# Side-chain substitutions in a nanobody against a Hyphomicrobium regulatory protein

The target is a regulatory protein from Hyphomicrobium, or possibly one domain of it: MALVLVAFAAVLPAVAGERSTDVELIMVDDPACRFCQKWNEAVGKGYAKSPEGAAAPLKRVPRGAPELQGLAPVIYTPTFIVMDGGGEVGRISGYSGPSYFYSDLRDILARAGHLRGS

The starting nanobody, numbered sequentially like the target rather than by an antibody scheme: QVQLAETGGGLVQPGGARTLSCAASESVSTFEAVGWYRQAPGKPRELVAEILRNGGINYGDSLKGRFTISRDNAANTVNLQMNNLAPEDTALYYCNAMVDRRNVTYTYWGQGTQVTVSS

Structure prediction before any mutation:
Amino acid sequence: MALVLVAFAAVLPAVAGERSTDVELIMVDDPACRFCQKWNEAVGKGYAKSPEGAAAPLKRVPRGAPELQGLAPVIYTPTFIVMDGGGEVGRISGYSGPSYFYSDLRDILARAGHLRGS
Amino acid sequence: QVQLAETGGGLVQPGGARTLSCAASESVSTFEAVGWYRQAPGKPRELVAEILRNGGINYGDSLKGRFTISRDNAANTVNLQMNNLAPEDTALYYCNAMVDRRNVTYTYWGQGTQVTVSS
Repeated sequence: MALVLVAFAAVLPAVAGERSTDVELIMVDDPACRFCQKWNEAVGKGYAKSPEGAAAPLKRVPRGAPELQGLAPVIYTPTFIVMDGGGEVGRISGYSGPSYFYSDLRDILARAGHLRGS
Repeated sequence: QVQLAETGGGLVQPGGARTLSCAASESVSTFEAVGWYRQAPGKPRELVAEILRNGGINYGDSLKGRFTISRDNAANTVNLQMNNLAPEDTALYYCNAMVDRRNVTYTYWGQGTQVTVSS
């Protein structure tokens, strides 16, 4: 009767291949927001191709979106929130250019164990 | 990197009391917020209590004044005293800390400690 443990699911070794799919970057966005527009122009087109974008795929939401319930209040747009499966692991309030955005995001992801080699 | 370790969970009878403790690997005086959240099966994670750096304290709405949070900066712990526990308090309790650096907030979670209130 030994069966089924399979959950080898587990084995999934990691299947955890969902490491990248368990992590996402939520951008709280507002079409009228000047800094959101600047982010879209400077970062948004290339983000998905970056190492950071592979580790934390982008999800855009407006203020008040259901994805934000239970999280600390969002005061500024844009605000970028890194979610790791069970909760927020960091956020960047505002946008001060691509270098700061990527440096800060990389640091959040590395501290959370999700960005290897970047 | 902040590591948080919860202790104090376990089985408790209704009406009972329990203290949870969260030990931090870095000085709790640097945290912008530190406290406790809980998550019952099938429910979203909710704030139980938190202490802000300025000393302000926030409690979750559903606690009816039964819980008290305190911070011991010398021991680097944040403690949650829970009184008059009821079955609806059964949940996984997580320690949580928030650290601000410039415009970036880093949020850290413990692994959680289970509190089960049953007859």

All structures and binding effects described here are computed predictions, not measurements.

## The CDR3 strand

The first mutant changes binder Thr105 to Ile and Thr107 to Arg. Both threonines make backbone-to-backbone hydrogen bonds with a target strand, Thr105 with Arg91 and Thr107 with Val89, and Thr107 also rests against target Glu88 and Val89. With these substitutions in place, predicted binding falls sharply. The mutant has no reliable placement on the target. Both new residues could make the same backbone bonds, so side-chain fit probably matters too.

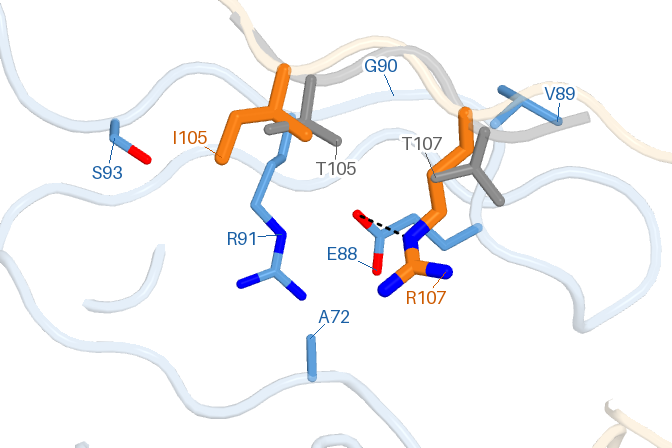
Thr105 to Ile and Thr107 to Arg near target Glu88, Val89 and Arg91, with old side chains gray, new ones orange and target residues blue. Throughout, dashed lines are the polar contacts of just the one model drawn; some don't hold up in repeat predictions, and the text doesn't count them.

The starting nanobody remains the parent sequence, the best design so far. Next come binder Arg102 to Ile and Thr105 to Gln. Arg102 forms a salt bridge with Asp104 on a target helix, while Thr105 pairs with target Arg91. The predicted binding outlook is negative. The pose becomes uncertain, and isoleucine's inability to form a salt bridge is one plausible cause.

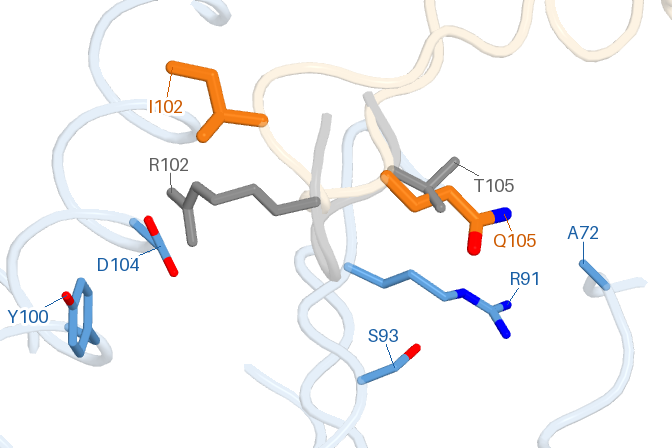
Arg102 to Ile and Thr105 to Gln, laid onto the parent's pose near target Arg91 and Asp104.

The same binder positions, facing target Asp104 and Arg91, now take Arg102 to Asp and Thr105 to Arg. This pair is predicted to weaken binding greatly. No dependable complex emerges. Each substitution would bring like charges close together, so repulsion is a reasonable inference.

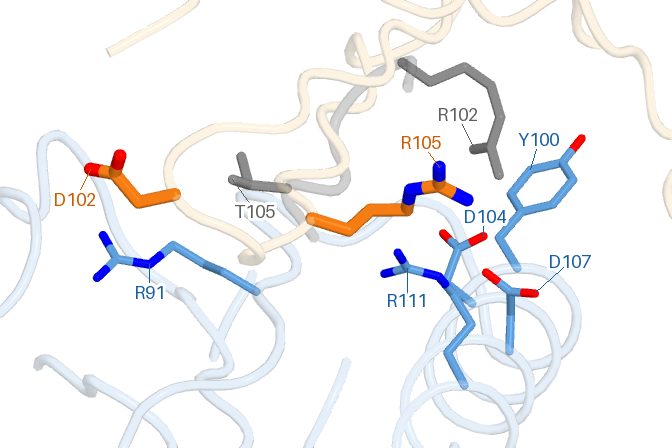
Arg102 to Asp and Thr105 to Arg near target Arg91 and Asp104.

Binder Thr105 to Ala is combined with Tyr108 to Phe. Thr105 bonds to the backbone of target Arg91, and Tyr108 hydrogen-bonds to target Arg111. Carrying both, the nanobody is predicted to be a much weaker binder than the parent. Its position is unresolved. Each substitution removes a hydroxyl, and alanine favors strands less than threonine does, but their effects cannot be separated.

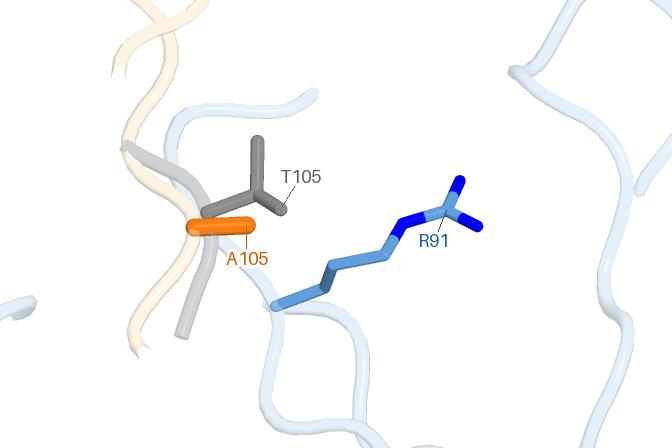
Thr105 to Ala, laid onto the parent's pose beside target Arg91.

## CDR3 between the target's strand and helix

Binder Arg102 to Ile returns, now with Asn103 to Tyr. Arg102 bridges to target Asp104, and Asn103 holds the backbone of target Ser93 through both its own backbone and its side chain. The pair likely makes the nanobody a far looser binder. The model finds no convincing pose. Losing a charge pair and a compact hydrogen-bonding amide together may unsettle this end of the loop.

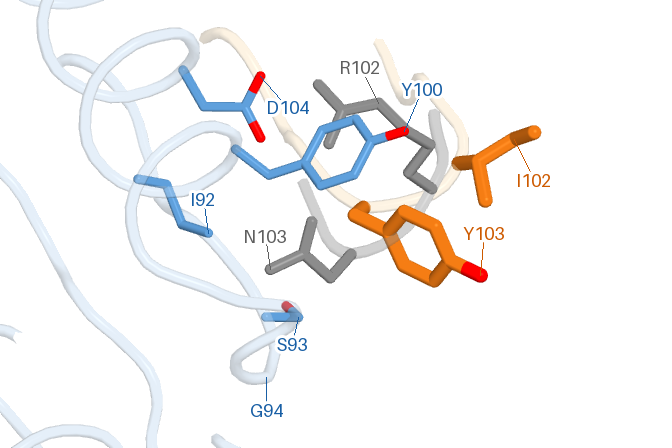
Arg102 to Ile and Asn103 to Tyr near target Ser93, Tyr100 and Asp104.

Another mutant joins binder Arg102 to Gly with Val104 to Leu. Beside the Arg102 salt bridge, binder Val104 nestles against target Asp104 and Ile108. The modelled interaction loses much of the parent's strength. The new contacts cannot be established. Glycine removes the charge and adds flexibility, while leucine may fit poorly in a space suited to valine.

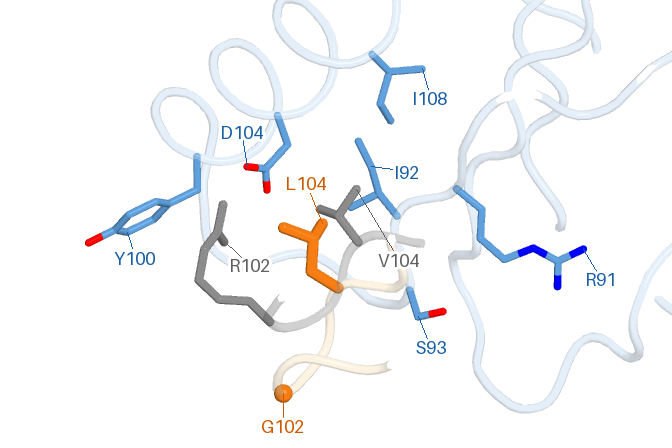
Arg102 to Gly and Val104 to Leu near target Asp104 and Ile108.

Binder Val104 to Trp and Thr107 to Ile alter residues lying against the target's helix (Asp104, Ile108) and strand (Glu88, Val89), respectively. With both in place, computed binding drops steeply. The docking is doubtful. Tryptophan may be too bulky, and isoleucine replaces a hydroxyl with hydrocarbon beside an acidic residue.

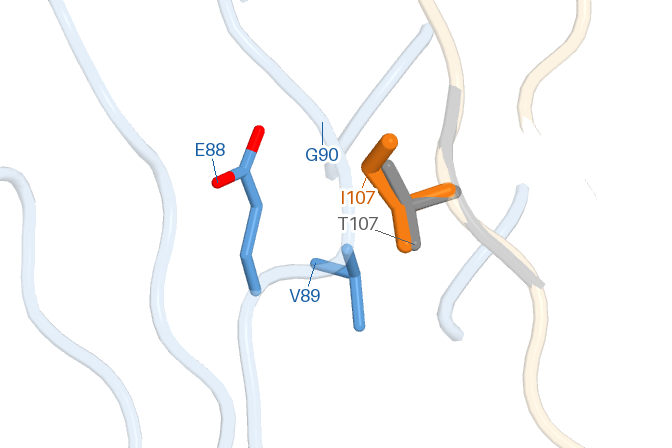
Thr107 to Ile, laid onto the parent's pose near target Glu88, Val89 and Gly90.

Binder Val104 to Leu is next paired with Tyr106 to Phe. Both old residues touch target Ile108, and Tyr106 also lies against target Asp107 and Arg111, hydrogen-bonding to the aspartate. The predicted outlook for binding is strongly negative. No trustworthy arrangement is found. Although both substitutions look conservative, one changes shape and the other deletes a hydrogen-bond donor, and either could be responsible.

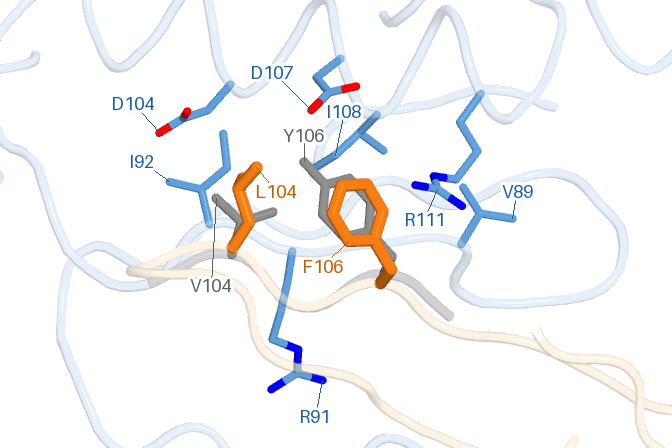
Val104 to Leu and Tyr106 to Phe near target Asp104, Asp107, Ile108 and Arg111.

Binder Asn103 to Tyr and Val104 to Lys replace the residues that hold target Ser93 and touch target Asp104 and Ile108. Together they are expected to weaken binding severely. The pose is again undetermined. Lysine might seem a good partner for the aspartate, but placing its charge against Ile108 could be costly, as could the bulk of tyrosine.

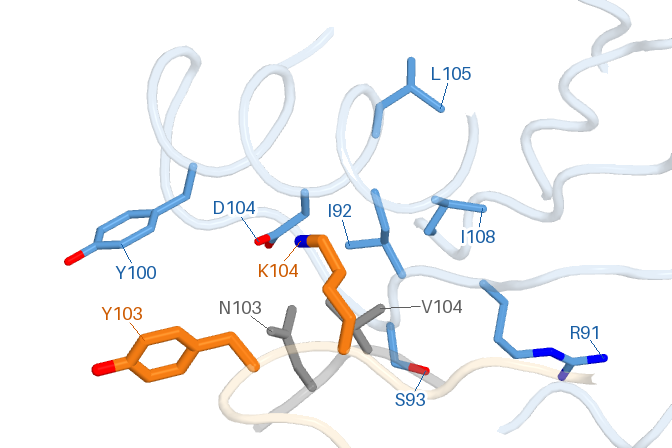
Asn103 to Tyr and Val104 to Lys, laid onto the parent's pose near target Ser93, Asp104 and Ile108.

## CDR1, CDR2 and neighboring CDR3 positions

Binder Asn58 to Arg, in CDR2, accompanies Met98 to Ala, in CDR3. Neither old residue touches the target consistently. Carrying these substitutions, the nanobody is predicted to be a stronger binder than the parent. Neither new residue makes a lasting contact, so the contacts do not explain the gain. This mutant becomes the parent sequence.

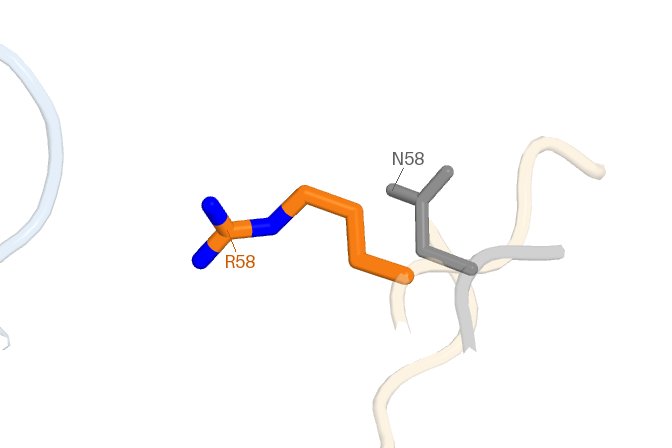
Asn58 to Arg, with no target residue close enough to draw.

On this background come binder Arg101 to Gly and Tyr108 to Trp. Arg101 sits near the like charge of target Arg111, to which Tyr108 hydrogen-bonds. The pair likely makes the nanobody a much looser binder. Its placement is unreliable. Any relief of repulsion may be outweighed by a more flexible loop or by the larger ring.

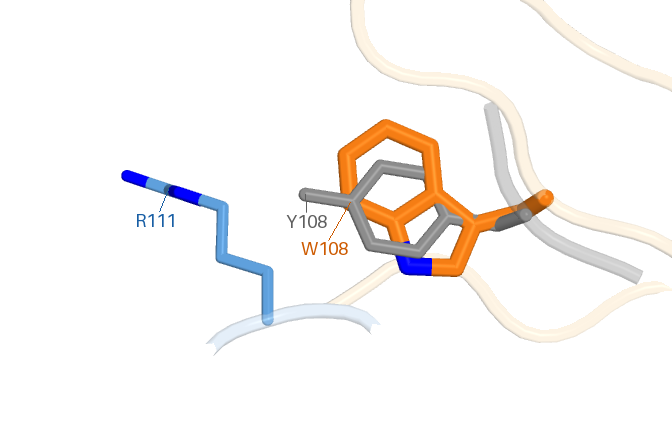
Tyr108 to Trp beside target Arg111.

Binder Thr105 to Tyr and Thr107 to Leu revisit the residues paired with target Arg91 and Val89. The interaction is predicted to lose a great deal of strength against the parent. The model cannot settle on a binding mode. Both replacements are larger and more hydrophobic, which may disturb the close approach of the two backbones.

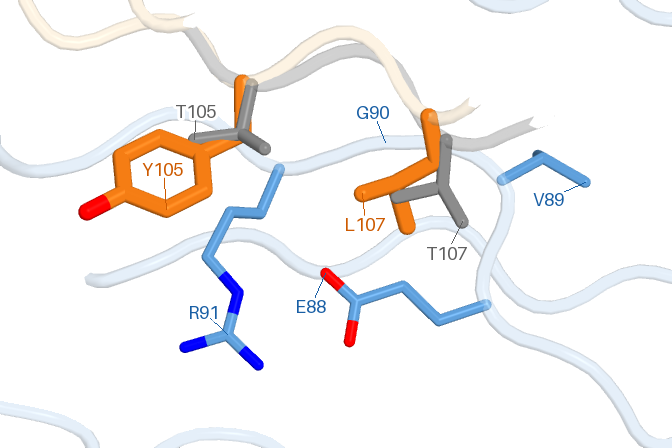
Thr105 to Tyr and Thr107 to Leu near target Glu88, Val89 and Arg91.

Binder Phe31 to Leu, in CDR1, is tested with Ile57 to Thr, in CDR2. Neither position has a persistent target contact. With both in place, predicted binding rises markedly. The new residues make no regular contact either, but binder Arg58 now hydrogen-bonds to the backbone of target Leu71. The smaller side chains may let CDR2 settle closer, though neither can be credited alone. Both are carried into the new parent.

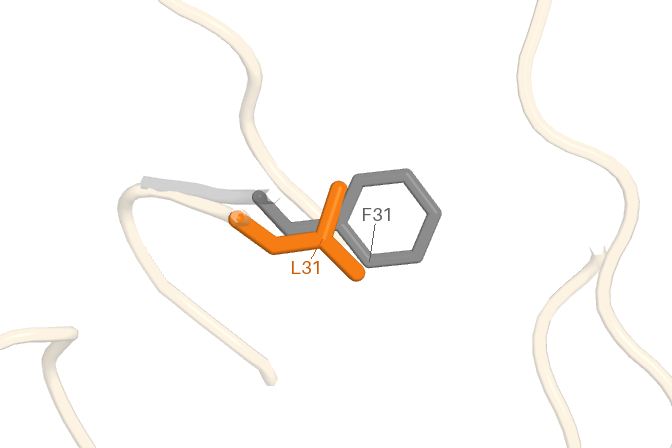
Phe31 to Leu, with no target residue near enough to show.

## The target's loop and helix

Binder Arg58 to Leu is combined with Asn103 to Arg. In the current parent, Arg58 hydrogen-bonds to the backbone of target loop residues Gly70 and Leu71, and Asn103 to that of target Ser93. The computed binding outlook is decidedly negative. Leu58 loses the loop. Arg103 keeps the backbone pairing with Ser93, leans on target Tyr100 and forms a salt bridge with target Asp104, but lacks asparagine's side-chain bond. The added contacts apparently fail to repay the lost hydrogen bonds.

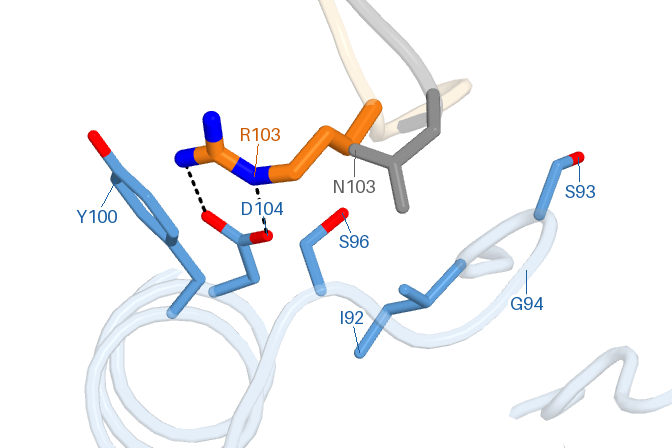
Asn103 to Arg near target Ser93, Tyr100 and Asp104.

Binder Arg58 to Asn restores the original residue, alongside Asp100 to Ser. Arg58 holds target Gly70 and Leu71, whereas Asp100 has no stable contact. These substitutions are predicted to weaken binding. Neither new residue engages the target, although binder Asn103 now fits against target Ser93. Asparagine, like leucine, probably cannot reproduce arginine's long reach to the loop's backbone.

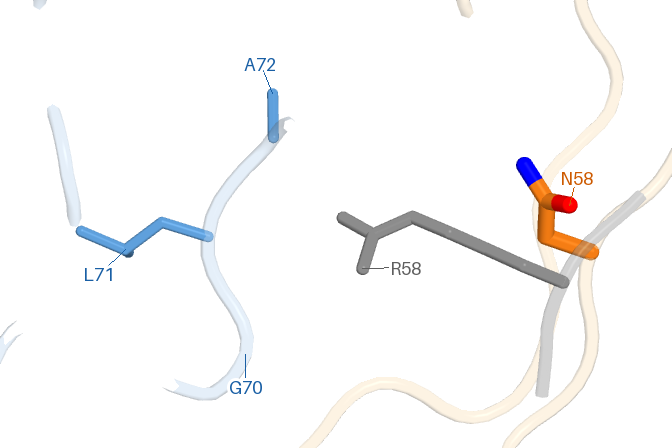
Arg58 to Asn near target Gly70, Leu71 and Ala72.

Binder Arg101 to Leu and Thr105 to Asn change the residue near target Arg111 and the one paired with target Arg91. Carrying them, the nanobody is expected to bind far more weakly than the parent. No credible pose results. Asparagine is a poor strand former, and Arg101 may contribute more than its like-charged neighbor suggests.

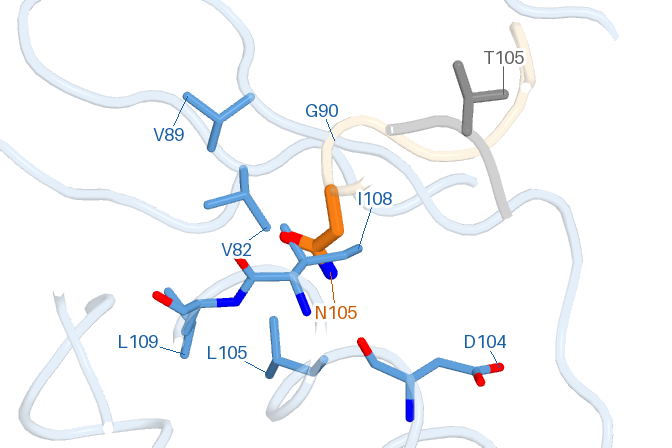
Thr105 to Asn, laid onto the parent's pose, with target residues including Val89, Asp104 and Ile108.

Binder Asp100 to Ser appears again, now with Tyr108 to Ser. Asp100 makes no steady contact, and Tyr108 hydrogen-bonds to target Arg111. The pair likely makes the nanobody a tighter binder than the parent. Neither serine holds the target, so the Tyr108 bond seems dispensable here. Binder Asn103 again gains contact with target Ser93, as in the other Ser100 mutant, hinting at a small adjustment of the loop. Neither substitution is tested alone, and both enter the parent sequence.

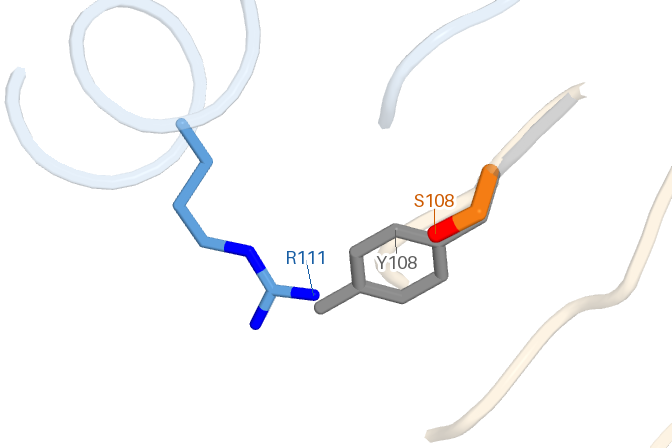
Tyr108 to Ser beside target Arg111, with the two binders superimposed.

Binder Val104 to Gln and Tyr106 to Trp replace two residues touching target Ile108, with Tyr106 also bonded to target Asp107. The modelled interaction loses substantial strength against the parent. The geometry is too uncertain to assign contacts. Glutamine brings polarity to a hydrophobic contact, and tryptophan exchanges the hydroxyl for a bigger ring, so both may suit the helix poorly.

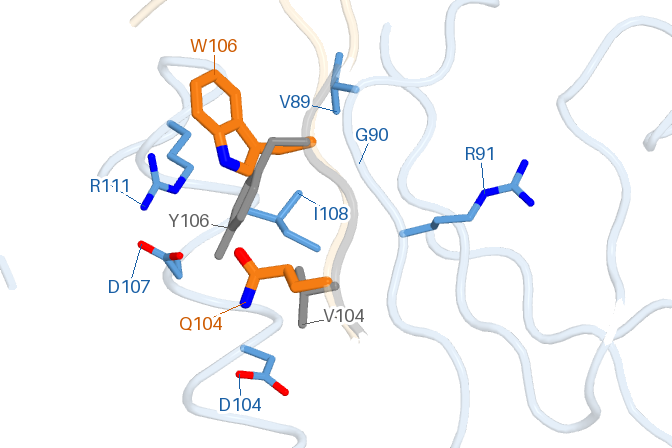
Val104 to Gln and Tyr106 to Trp near target Asp104, Asp107, Ile108 and Arg111.

## The whole interface

The best design overall carries Phe31 to Leu, Ile57 to Thr, Asn58 to Arg, Met98 to Ala, Asp100 to Ser and Tyr108 to Ser: QVQLAETGGGLVQPGGARTLSCAASESVSTLEAVGWYRQAPGKPRELVAEILRNGGTRYGDSLKGRFTISRDNAANTVNLQMNNLAPEDTALYYCNAAVSRRNVTYTSWGQGTQVTVSS

It is predicted to bind much more strongly than the starting nanobody, with a confidently modelled interface. Binder Arg101 now forms a salt bridge with target Asp107 while remaining near target Arg111. In the framework, binder Leu47 touches target Gly70, and Trp109 rests on target Gly87 and hydrogen-bonds to the backbone of target Glu88.

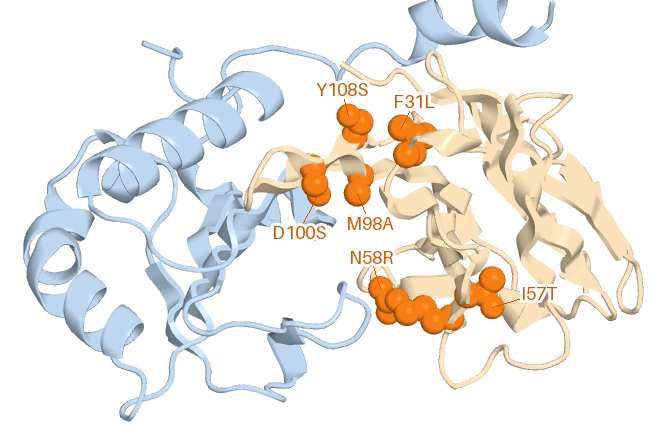
The final complex, with the target pale blue, the binder pale orange and side chains that differ from the start as orange spheres.

For this target, the predictions favor an intact CDR3 core. Binder Asn103, Thr105 and Thr107 pair with the target's strand at Ser93, Arg91 and Val89, where a compact amide and two small, polar, β-branched side chains appear to fit. Against the target's helix, they favor positive charges at binder positions 101 and 102 for Asp107 and Asp104, a small hydrophobe at 104 for Ile108, and a tyrosine at 106 whose hydroxyl can reach Asp107. In CDR2, they favor arginine at 58, a long hydrogen-bond donor for the backbone of target Gly70 and Leu71.

The predicted gains come from outside that core, mostly with smaller side chains, at binder positions 31, 57, 98, 100 and 108. Because every substitution has a partner, these preferences remain inferences. The predictions argue against adding bulk along the paired strand, removing the arginines that engage the target, and making even conservative-looking changes from binder Arg101 through Thr107.